Q: The target is a Staphylococcus winged helix-turn-helix transcriptional regulator: QLCNRTLKSKWVLDIIFQLKISSLSFMQLLENIDGINKRILSLTLKKLKNEDIIKLANTEDKKYYLSNYGDTIFLIICELGYWNKENF

The starting minibinder is: SEERRQRLANQRIIARYAAGELRTELRFLRRFLRNHPDLQEYLGPKLDFLDRLLRYISEEERERLRAAAEAGDDDAIEAIMARVIARAEAAAQ

Co-folded model of the target and the binder:
Amino acid sequence: QLCNRTLKSKWVLDIIFQLKISSLSFMQLLENIDGINKRILSLTLKKLKNEDIIKLANTEDKKYYLSNYGDTIFLIICELGYWNKENF
Amino acid sequence: SEERRQRLANQRIIARYAAGELRTELRFLRRFLRNHPDLQEYLGPKLDFLDRLLRYISEEERERLRAAAEAGDDDAIEAIMARVIARAEAAAQ
């Protein structure tokens, strides 16, 4: 089970989850994600963008959204979140 | 019950992987995990166990699982997986 003290992974998952619901701006993500600050959010978004998990819309709104790769990651993480080898 | 629901969810993951439906998704997930070591530590063993379990599914069972997954036939998936699990347990003795 993922722990809130587990470095950056909680916020990675939180960002992916939020962007699966809707495209969001930096300030909307900052408001929606409990416990994150501007510095951590900026670094995490840069990393996810470099990995092609998220994209930034080239529009005035400057909203982030999931790439096709990011959508796929969300899907399989949800499937494996319920996985327990002892209960198959 | 909660236990049956969890078991069926696990079996559906196995059935879809055996059918080849999750190959791209699992490759993408393994790539993602290389860049996120704490998630690799948590999710990697689940993927490895899934791969090992598939050694006990025959080609005939793989085809039947594919058909059941396409039809959404959870009862067929459970029946086939019960036989696979029994075979895997017998082989471990």

Where do they meet?

A: On a largely helical target surface, where hydrophobic Val12, Ile73, Ile76, Ile77, Leu80 and Trp83 lie alongside polar Ser9, Glu51 and Glu79. Nothing here is measured; all structures and effects on binding are predictions. Each trial makes replacements in the parent, the best binder so far.

Q: How does threonine 24 to serine, with phenylalanine 28 to glutamate and phenylalanine 49 to tyrosine, stack up against the parent?

A: Behind it in predicted binding. In the parent, Phe28 rests on target Tyr69 and Thr72, Phe49 meets target Trp83, Lys85 and Phe88, and Thr24 has no steady partner. The variant cannot be placed reliably, so the cause is unclear.

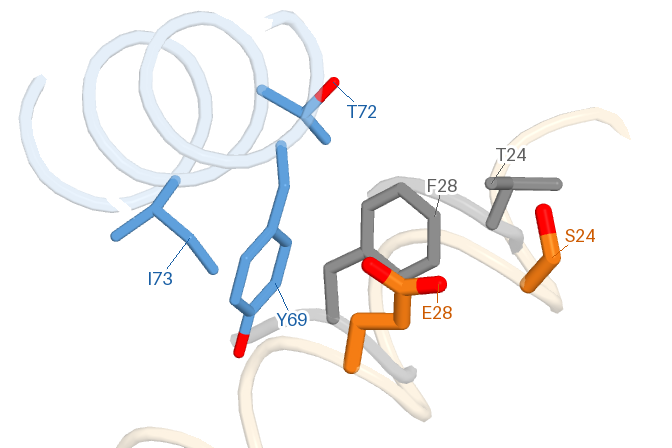
Phenylalanine 28 to glutamate and threonine 24 to serine (old side chains gray, new orange), with target Tyr69, Thr72 and Ile73 (blue). Dashes in these pictures mark polar contacts in a single prediction; a bond that most other predictions lack is treated as absent in the text.

Q: I only want better binding. Does leucine 39 to phenylalanine, with tyrosine 42 to glutamate, qualify?

A: It qualifies; predicted binding goes up, making this the parent. In binder helix 3, Phe39 keeps target Ser9 and trades Leu2 and Leu13 for Val12 and Ile77, while position 42 lets go of target Leu2. The larger ring may fill the hydrophobic patch better, though neither replacement is tested alone.

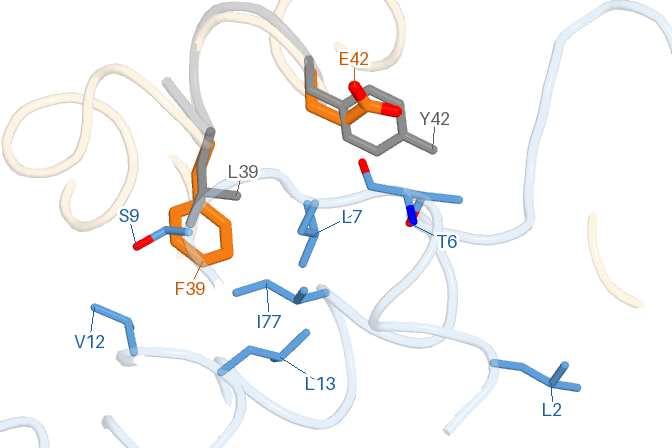
Leucine 39 to phenylalanine and tyrosine 42 to glutamate, with target Leu2, Ser9, Val12, Leu13 and Ile77.

Q: Could phenylalanine 32 to leucine, with glutamate 42 to proline, cost some grip?

A: Yes, the modelled grip loosens sharply. The parent's Phe32, in helix 2, nestles among target Val12, Ile53, Ile73 and Ile77. The variant's placement is uncertain; leucine may underfill that pocket, and proline may disrupt helix 3.

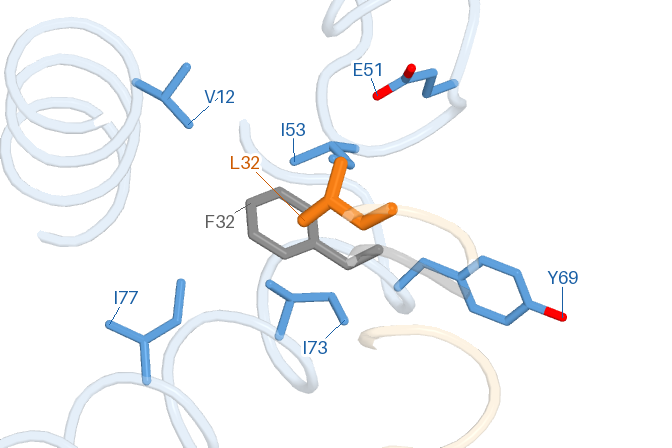
Phenylalanine 32 to leucine, with target Val12, Ile53, Ile73 and Ile77.

Q: Arginine 7 to serine and phenylalanine 32 to isoleucine: keep or toss?

A: Toss; predicted binding is far worse, with no dependable arrangement. The binder gives up Arg7, which lies against target Asn87 and Phe88, and again loses the Phe32 ring. Hydrophobicity alone may not satisfy that pocket.

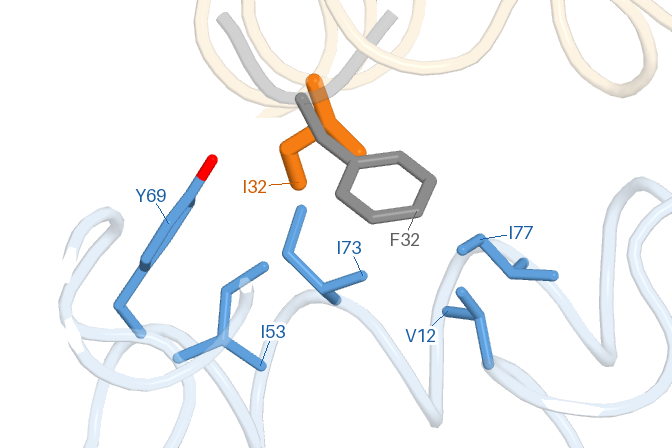
Phenylalanine 32 to isoleucine, overlaid on the parent's pose, with target Val12, Ile53, Ile73 and Ile77.

Q: Where does isoleucine 13 to arginine, with lysine 46 to leucine, stand against the parent?

A: Roughly level in the predictions, so the parent stays. Arg13 adds a salt bridge to target Glu79 and a hydrogen bond to target Tyr82. Leu46 touches target Leu80 and Trp83 but cannot make lysine's hydrogen bonds to their backbone. Gains and losses may cancel.

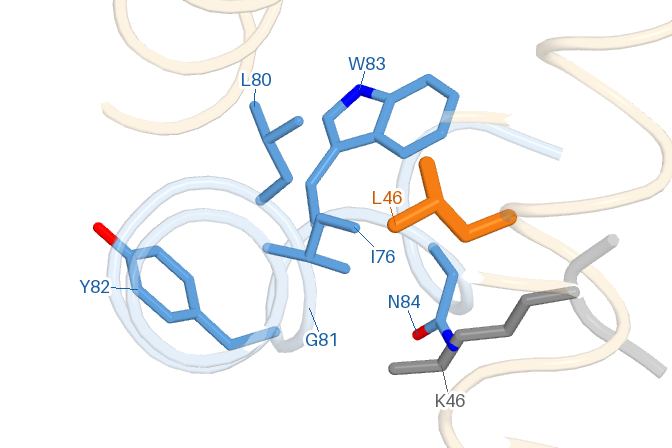
Lysine 46 to leucine, with target Leu80 and Trp83.

Q: Do phenylalanine 28 to glycine, leucine 47 to glutamate and leucine 50 to alanine make the cut?

A: They don't; computed binding falls steeply, and the variant's position is unresolved. Glycine removes the ring lying on target Tyr69 and Thr72. Both leucines only graze target Leu80, so they may matter more for supporting the binder's own fold.

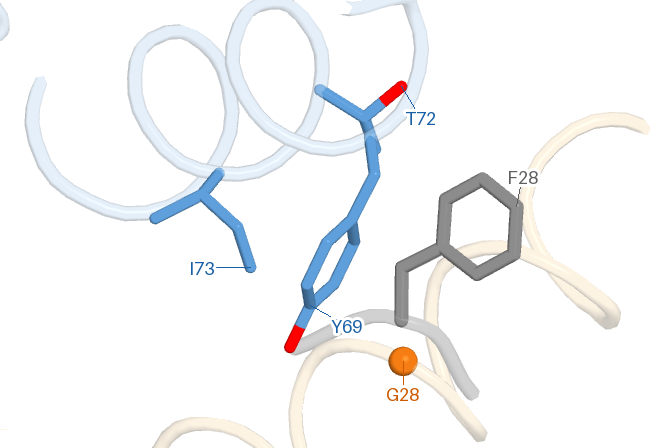
Phenylalanine 28 to glycine, with target Tyr69, Thr72 and Ile73.

Q: Could phenylalanine 28 to glycine, leucine 29 to phenylalanine and phenylalanine 49 to tyrosine weaken the hold?

A: No, the predicted hold tightens, and all three carry forward. Phe29 keeps target Ile76 and Ile77 and adds Ile73 and Leu80, plausibly covering that hydrophobic helix face more fully. Gly28 makes a backbone hydrogen bond to target Tyr69, while Tyr49 retains only target Phe88. Both appeared in losing trials, so a loss need not condemn every replacement involved.

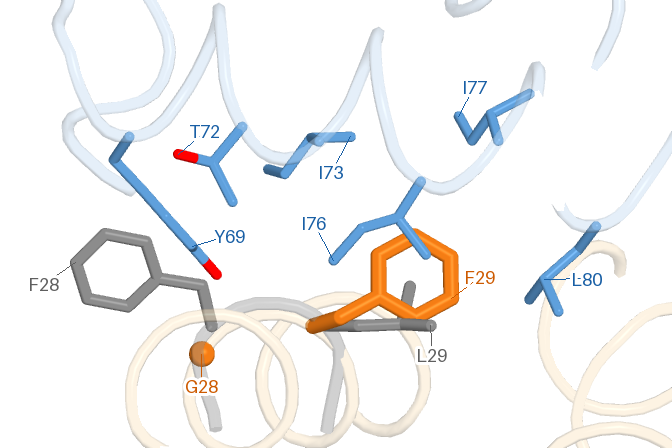
Leucine 29 to phenylalanine and phenylalanine 28 to glycine, with target Tyr69, Ile73, Ile76, Ile77 and Leu80.

Q: Isoleucine 13 to serine and leucine 43 to alanine: keep or toss?

A: Toss; modelled binding worsens. Ser13 hydrogen bonds to target Glu79, but Ala43 loses target Leu2 and scarcely reaches Leu80, and binder Phe32 slips off target Ile77. The new polar bond may not repay the lost hydrophobic packing.

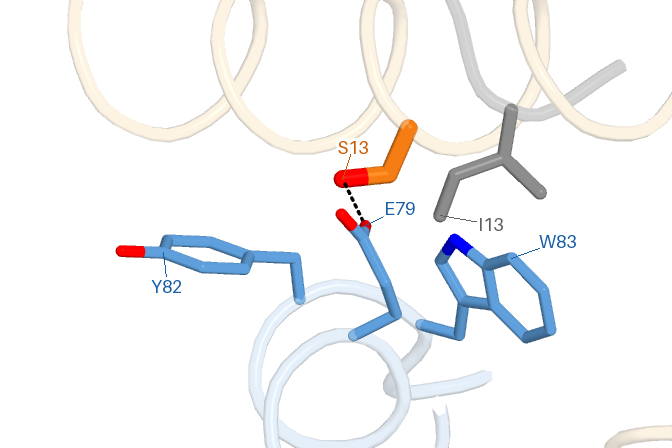
Isoleucine 13 to serine, with target Glu79, Tyr82 and Trp83.

Q: How do isoleucine 14 to leucine, tyrosine 56 to glutamine and alanine 69 to leucine compare with the parent?

A: Ahead of it in predicted binding, giving a new parent. In helix 1, Leu14 reaches target Trp83 and Phe88, where isoleucine had no lasting contact. Binder positions 56 and 69 stay off the interface, so Leu14 is the likeliest contributor, though it is not isolated.

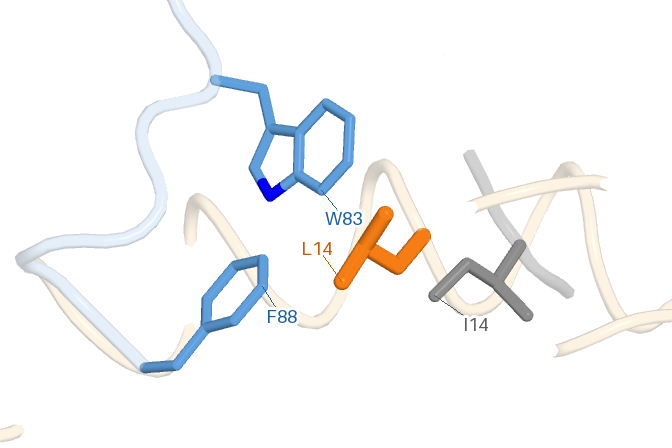
Isoleucine 14 to leucine, with target Trp83 and Phe88.

Q: Does asparagine 10 to isoleucine, with leucine 22 to aspartate, earn a place?

A: It does; computed binding rises, and both are kept. The parent's Asn10 leans only on target Trp83, whereas Ile10 also meets target Tyr82, Asn87 and Phe88. A nonpolar side chain probably suits those rings. Asp22, in a binder loop, gives up faint contact with target Leu75 and Glu79.

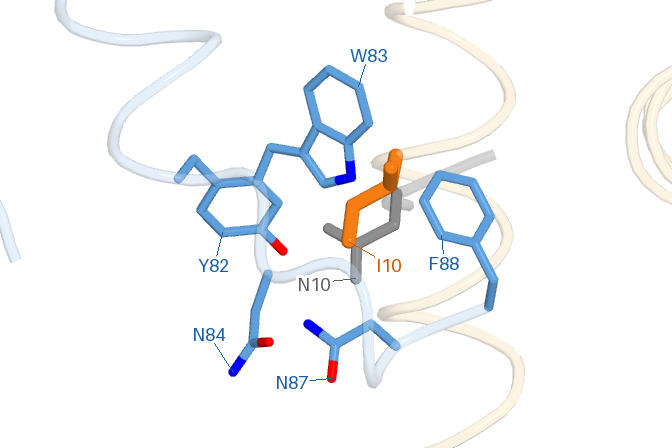
Asparagine 10 to isoleucine, with target Tyr82, Trp83, Asn87 and Phe88.

Q: Might arginine 16 to aspartate, with phenylalanine 32 to lysine, cost grip?

A: Yes, the predicted grip loosens greatly, leaving no trustworthy structure. Aspartate puts a like charge where Arg16 paired with target Glu79, and lysine brings a charge to Phe32's hydrophobic pocket. Either could be costly.

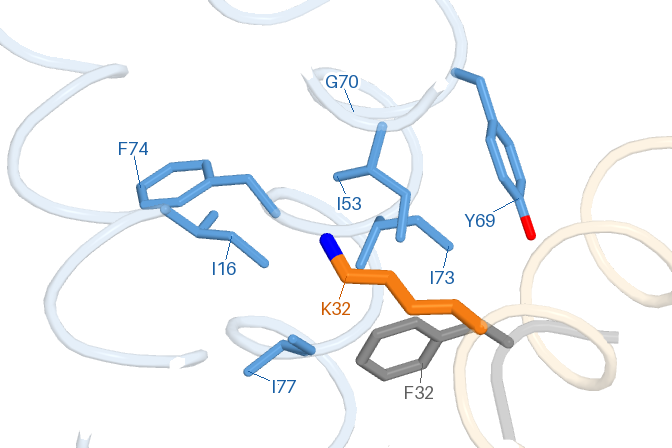
Phenylalanine 32 to lysine, overlaid on the parent's pose, with target Ile53, Tyr69, Ile73 and Ile77.

Q: Leucine 14 to tryptophan and leucine 43 to isoleucine: keep or toss?

A: Either; predicted binding is about the same, so the parent stays. Position 14 moves from target Trp83 and Phe88 to Ile76 and Glu79, while Ile43 keeps target Leu80 and swaps Ile77 for Leu2. The packing seems to relocate without improving.

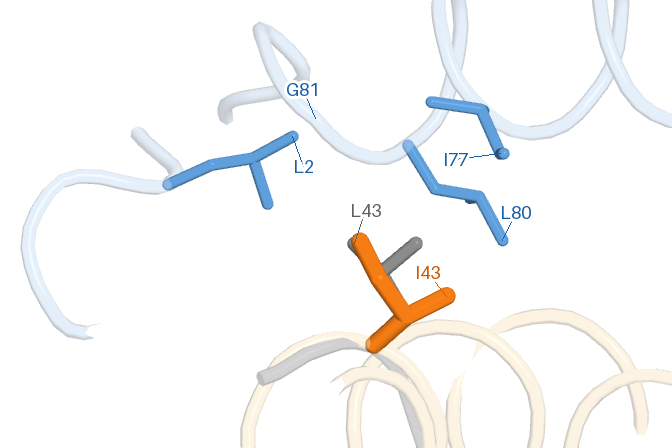
Leucine 43 to isoleucine, with target Leu2, Ile77 and Leu80.

Q: How does glutamate 42 to alanine, with tyrosine 49 to leucine, stack up?

A: Behind the parent in modelled binding. The binder shifts, position 42 leaves target Cys3 and merely brushes Phe88, and Leu49 loses tyrosine's contacts with target Trp83 and Phe88. Those rings may prefer an aromatic partner.

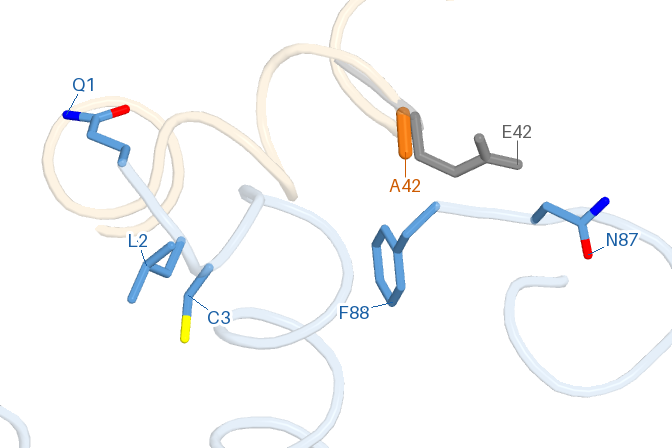
Glutamate 42 to alanine, with target Cys3 and Phe88.

Q: Do isoleucine 10 to asparagine, glycine 28 to arginine and aspartate 48 to serine qualify?

A: They don't; predicted binding goes down. Asn10 hydrogen bonds to the backbone of target Asn84 but loses target Tyr82, Asn87 and Phe88. Arg28 keeps the bond to target Tyr69, and position 48 stays off the interface. That again suggests position 10 is better nonpolar.

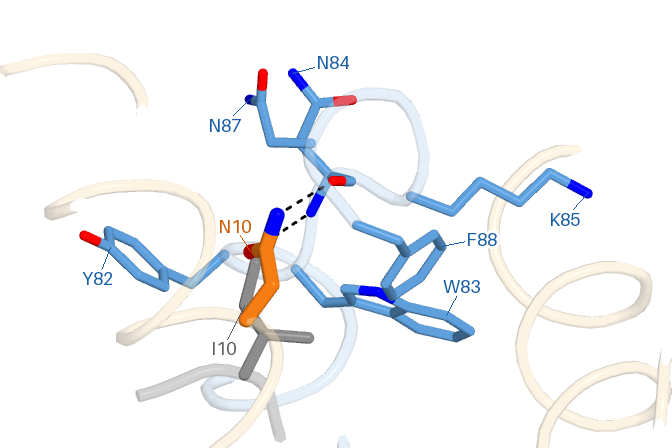
Isoleucine 10 to asparagine, with target Tyr82, Trp83, Asn84 and Phe88.

Q: Could alanine 19 to serine, with leucine 53 to asparagine, loosen the grip?

A: No, the computed grip tightens, and this becomes the parent. Ser19 has no steady partner, and Asn53 only skims target Trp83. The binder shifts, taking Ile10 from target Tyr82 and Trp83 to Leu75, Ile76 and Glu79. Similar moves accompanied a level trial and a losing one, so the contacts don't explain the gain.

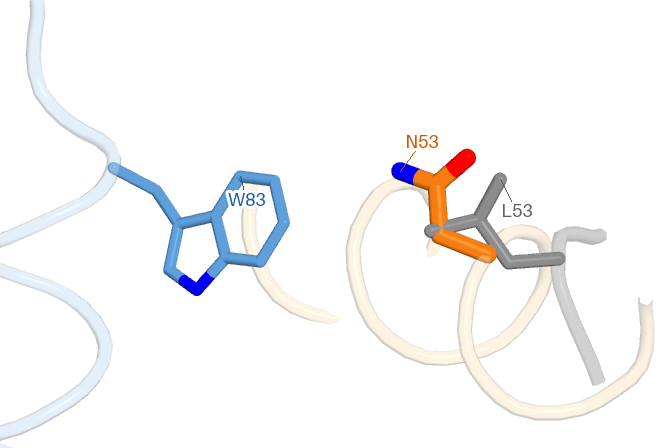
Leucine 53 to asparagine, with target Trp83.

Q: Glutamate 21 to proline, isoleucine 57 to valine and glutamate 59 to proline: keep or toss?

A: Toss; predicted binding worsens. None of these positions holds the target before or after, yet the binder shifts and Ile10 returns to target Trp83. Prolines in a loop and helix 4 might act indirectly by constraining the backbone.

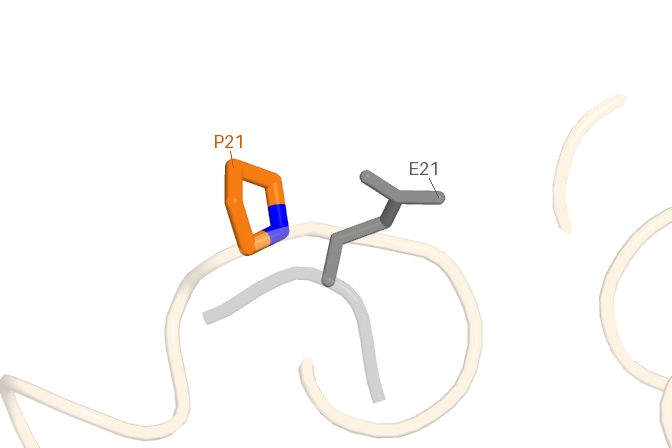
Glutamate 21 to proline, with no target residue near enough to draw.

Q: Where do glutamine 6 to alanine, glutamate 25 to lysine and alanine 88 to aspartate stand?

A: Far behind the parent in predicted binding. Position 6 remains marginal, and Lys25 still meets target Thr72. Asp88, in binder helix 5, loses alanine's contact with target Trp83, and Ile10 leaves target Leu75, Ile76 and Glu79. A charge may be unwelcome beside the tryptophan, but no single replacement can be blamed.

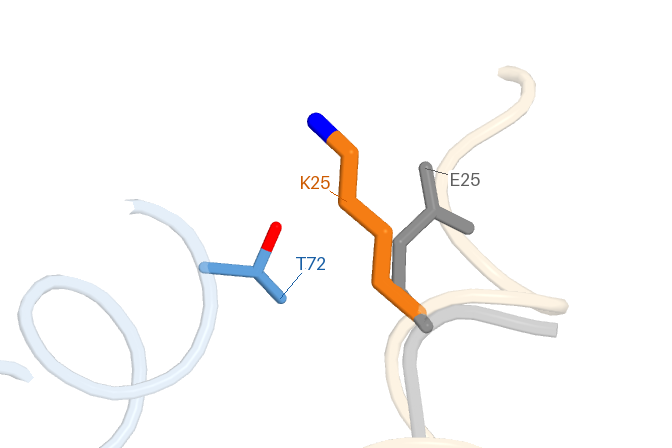
Glutamate 25 to lysine, with target Thr72.

Q: Which design is best overall?

A: The parent formed by adding Ser19 and Asn53, predicted to bind far better than the start, with a confidently modelled interface. It also carries Ile10, Leu14, Asp22, Gly28, Phe29, Phe39, Glu42, Tyr49, Gln56 and Leu69.

Its sequence is: SEERRQRLAIQRILARYASGEDRTELRGFRRFLRNHPDFQEELGPKLDYLDRNLRQISEEERERLRAALEAGDDDAIEAIMARVIARAEAAAQ

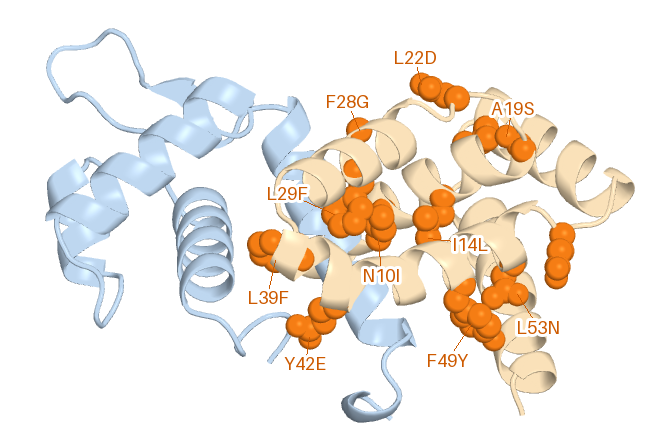
The final complex, with the target pale blue, the binder pale orange and side chains that differ from the start as orange spheres.

Q: What does this target want from a binder?

A: The predictions favor an aromatic center: Phe29 on target Ile73, Ile76, Ile77 and Leu80; Phe32 on target Val12, Ile53 and Ile73; and Phe39 on target Ser9, Val12 and Leu13. Around it they favor nonpolar Ile10 and Leu14 along the target helix bearing Glu79, Leu43 and Leu50 on target Leu80, and Tyr49, Ile85 and Ala88 on target Trp83. Hydrogen bonds complete the interface, from His36 to target Glu51, Asp38 to target Thr6 and Ser9, and the Gly28 backbone to target Tyr69.

They disfavor designs that replace Phe32, shrink Leu43 or Leu50, put a charge at binder position 47 or 88, or add prolines. Because replacements always come in groups, each of these preferences remains an inference.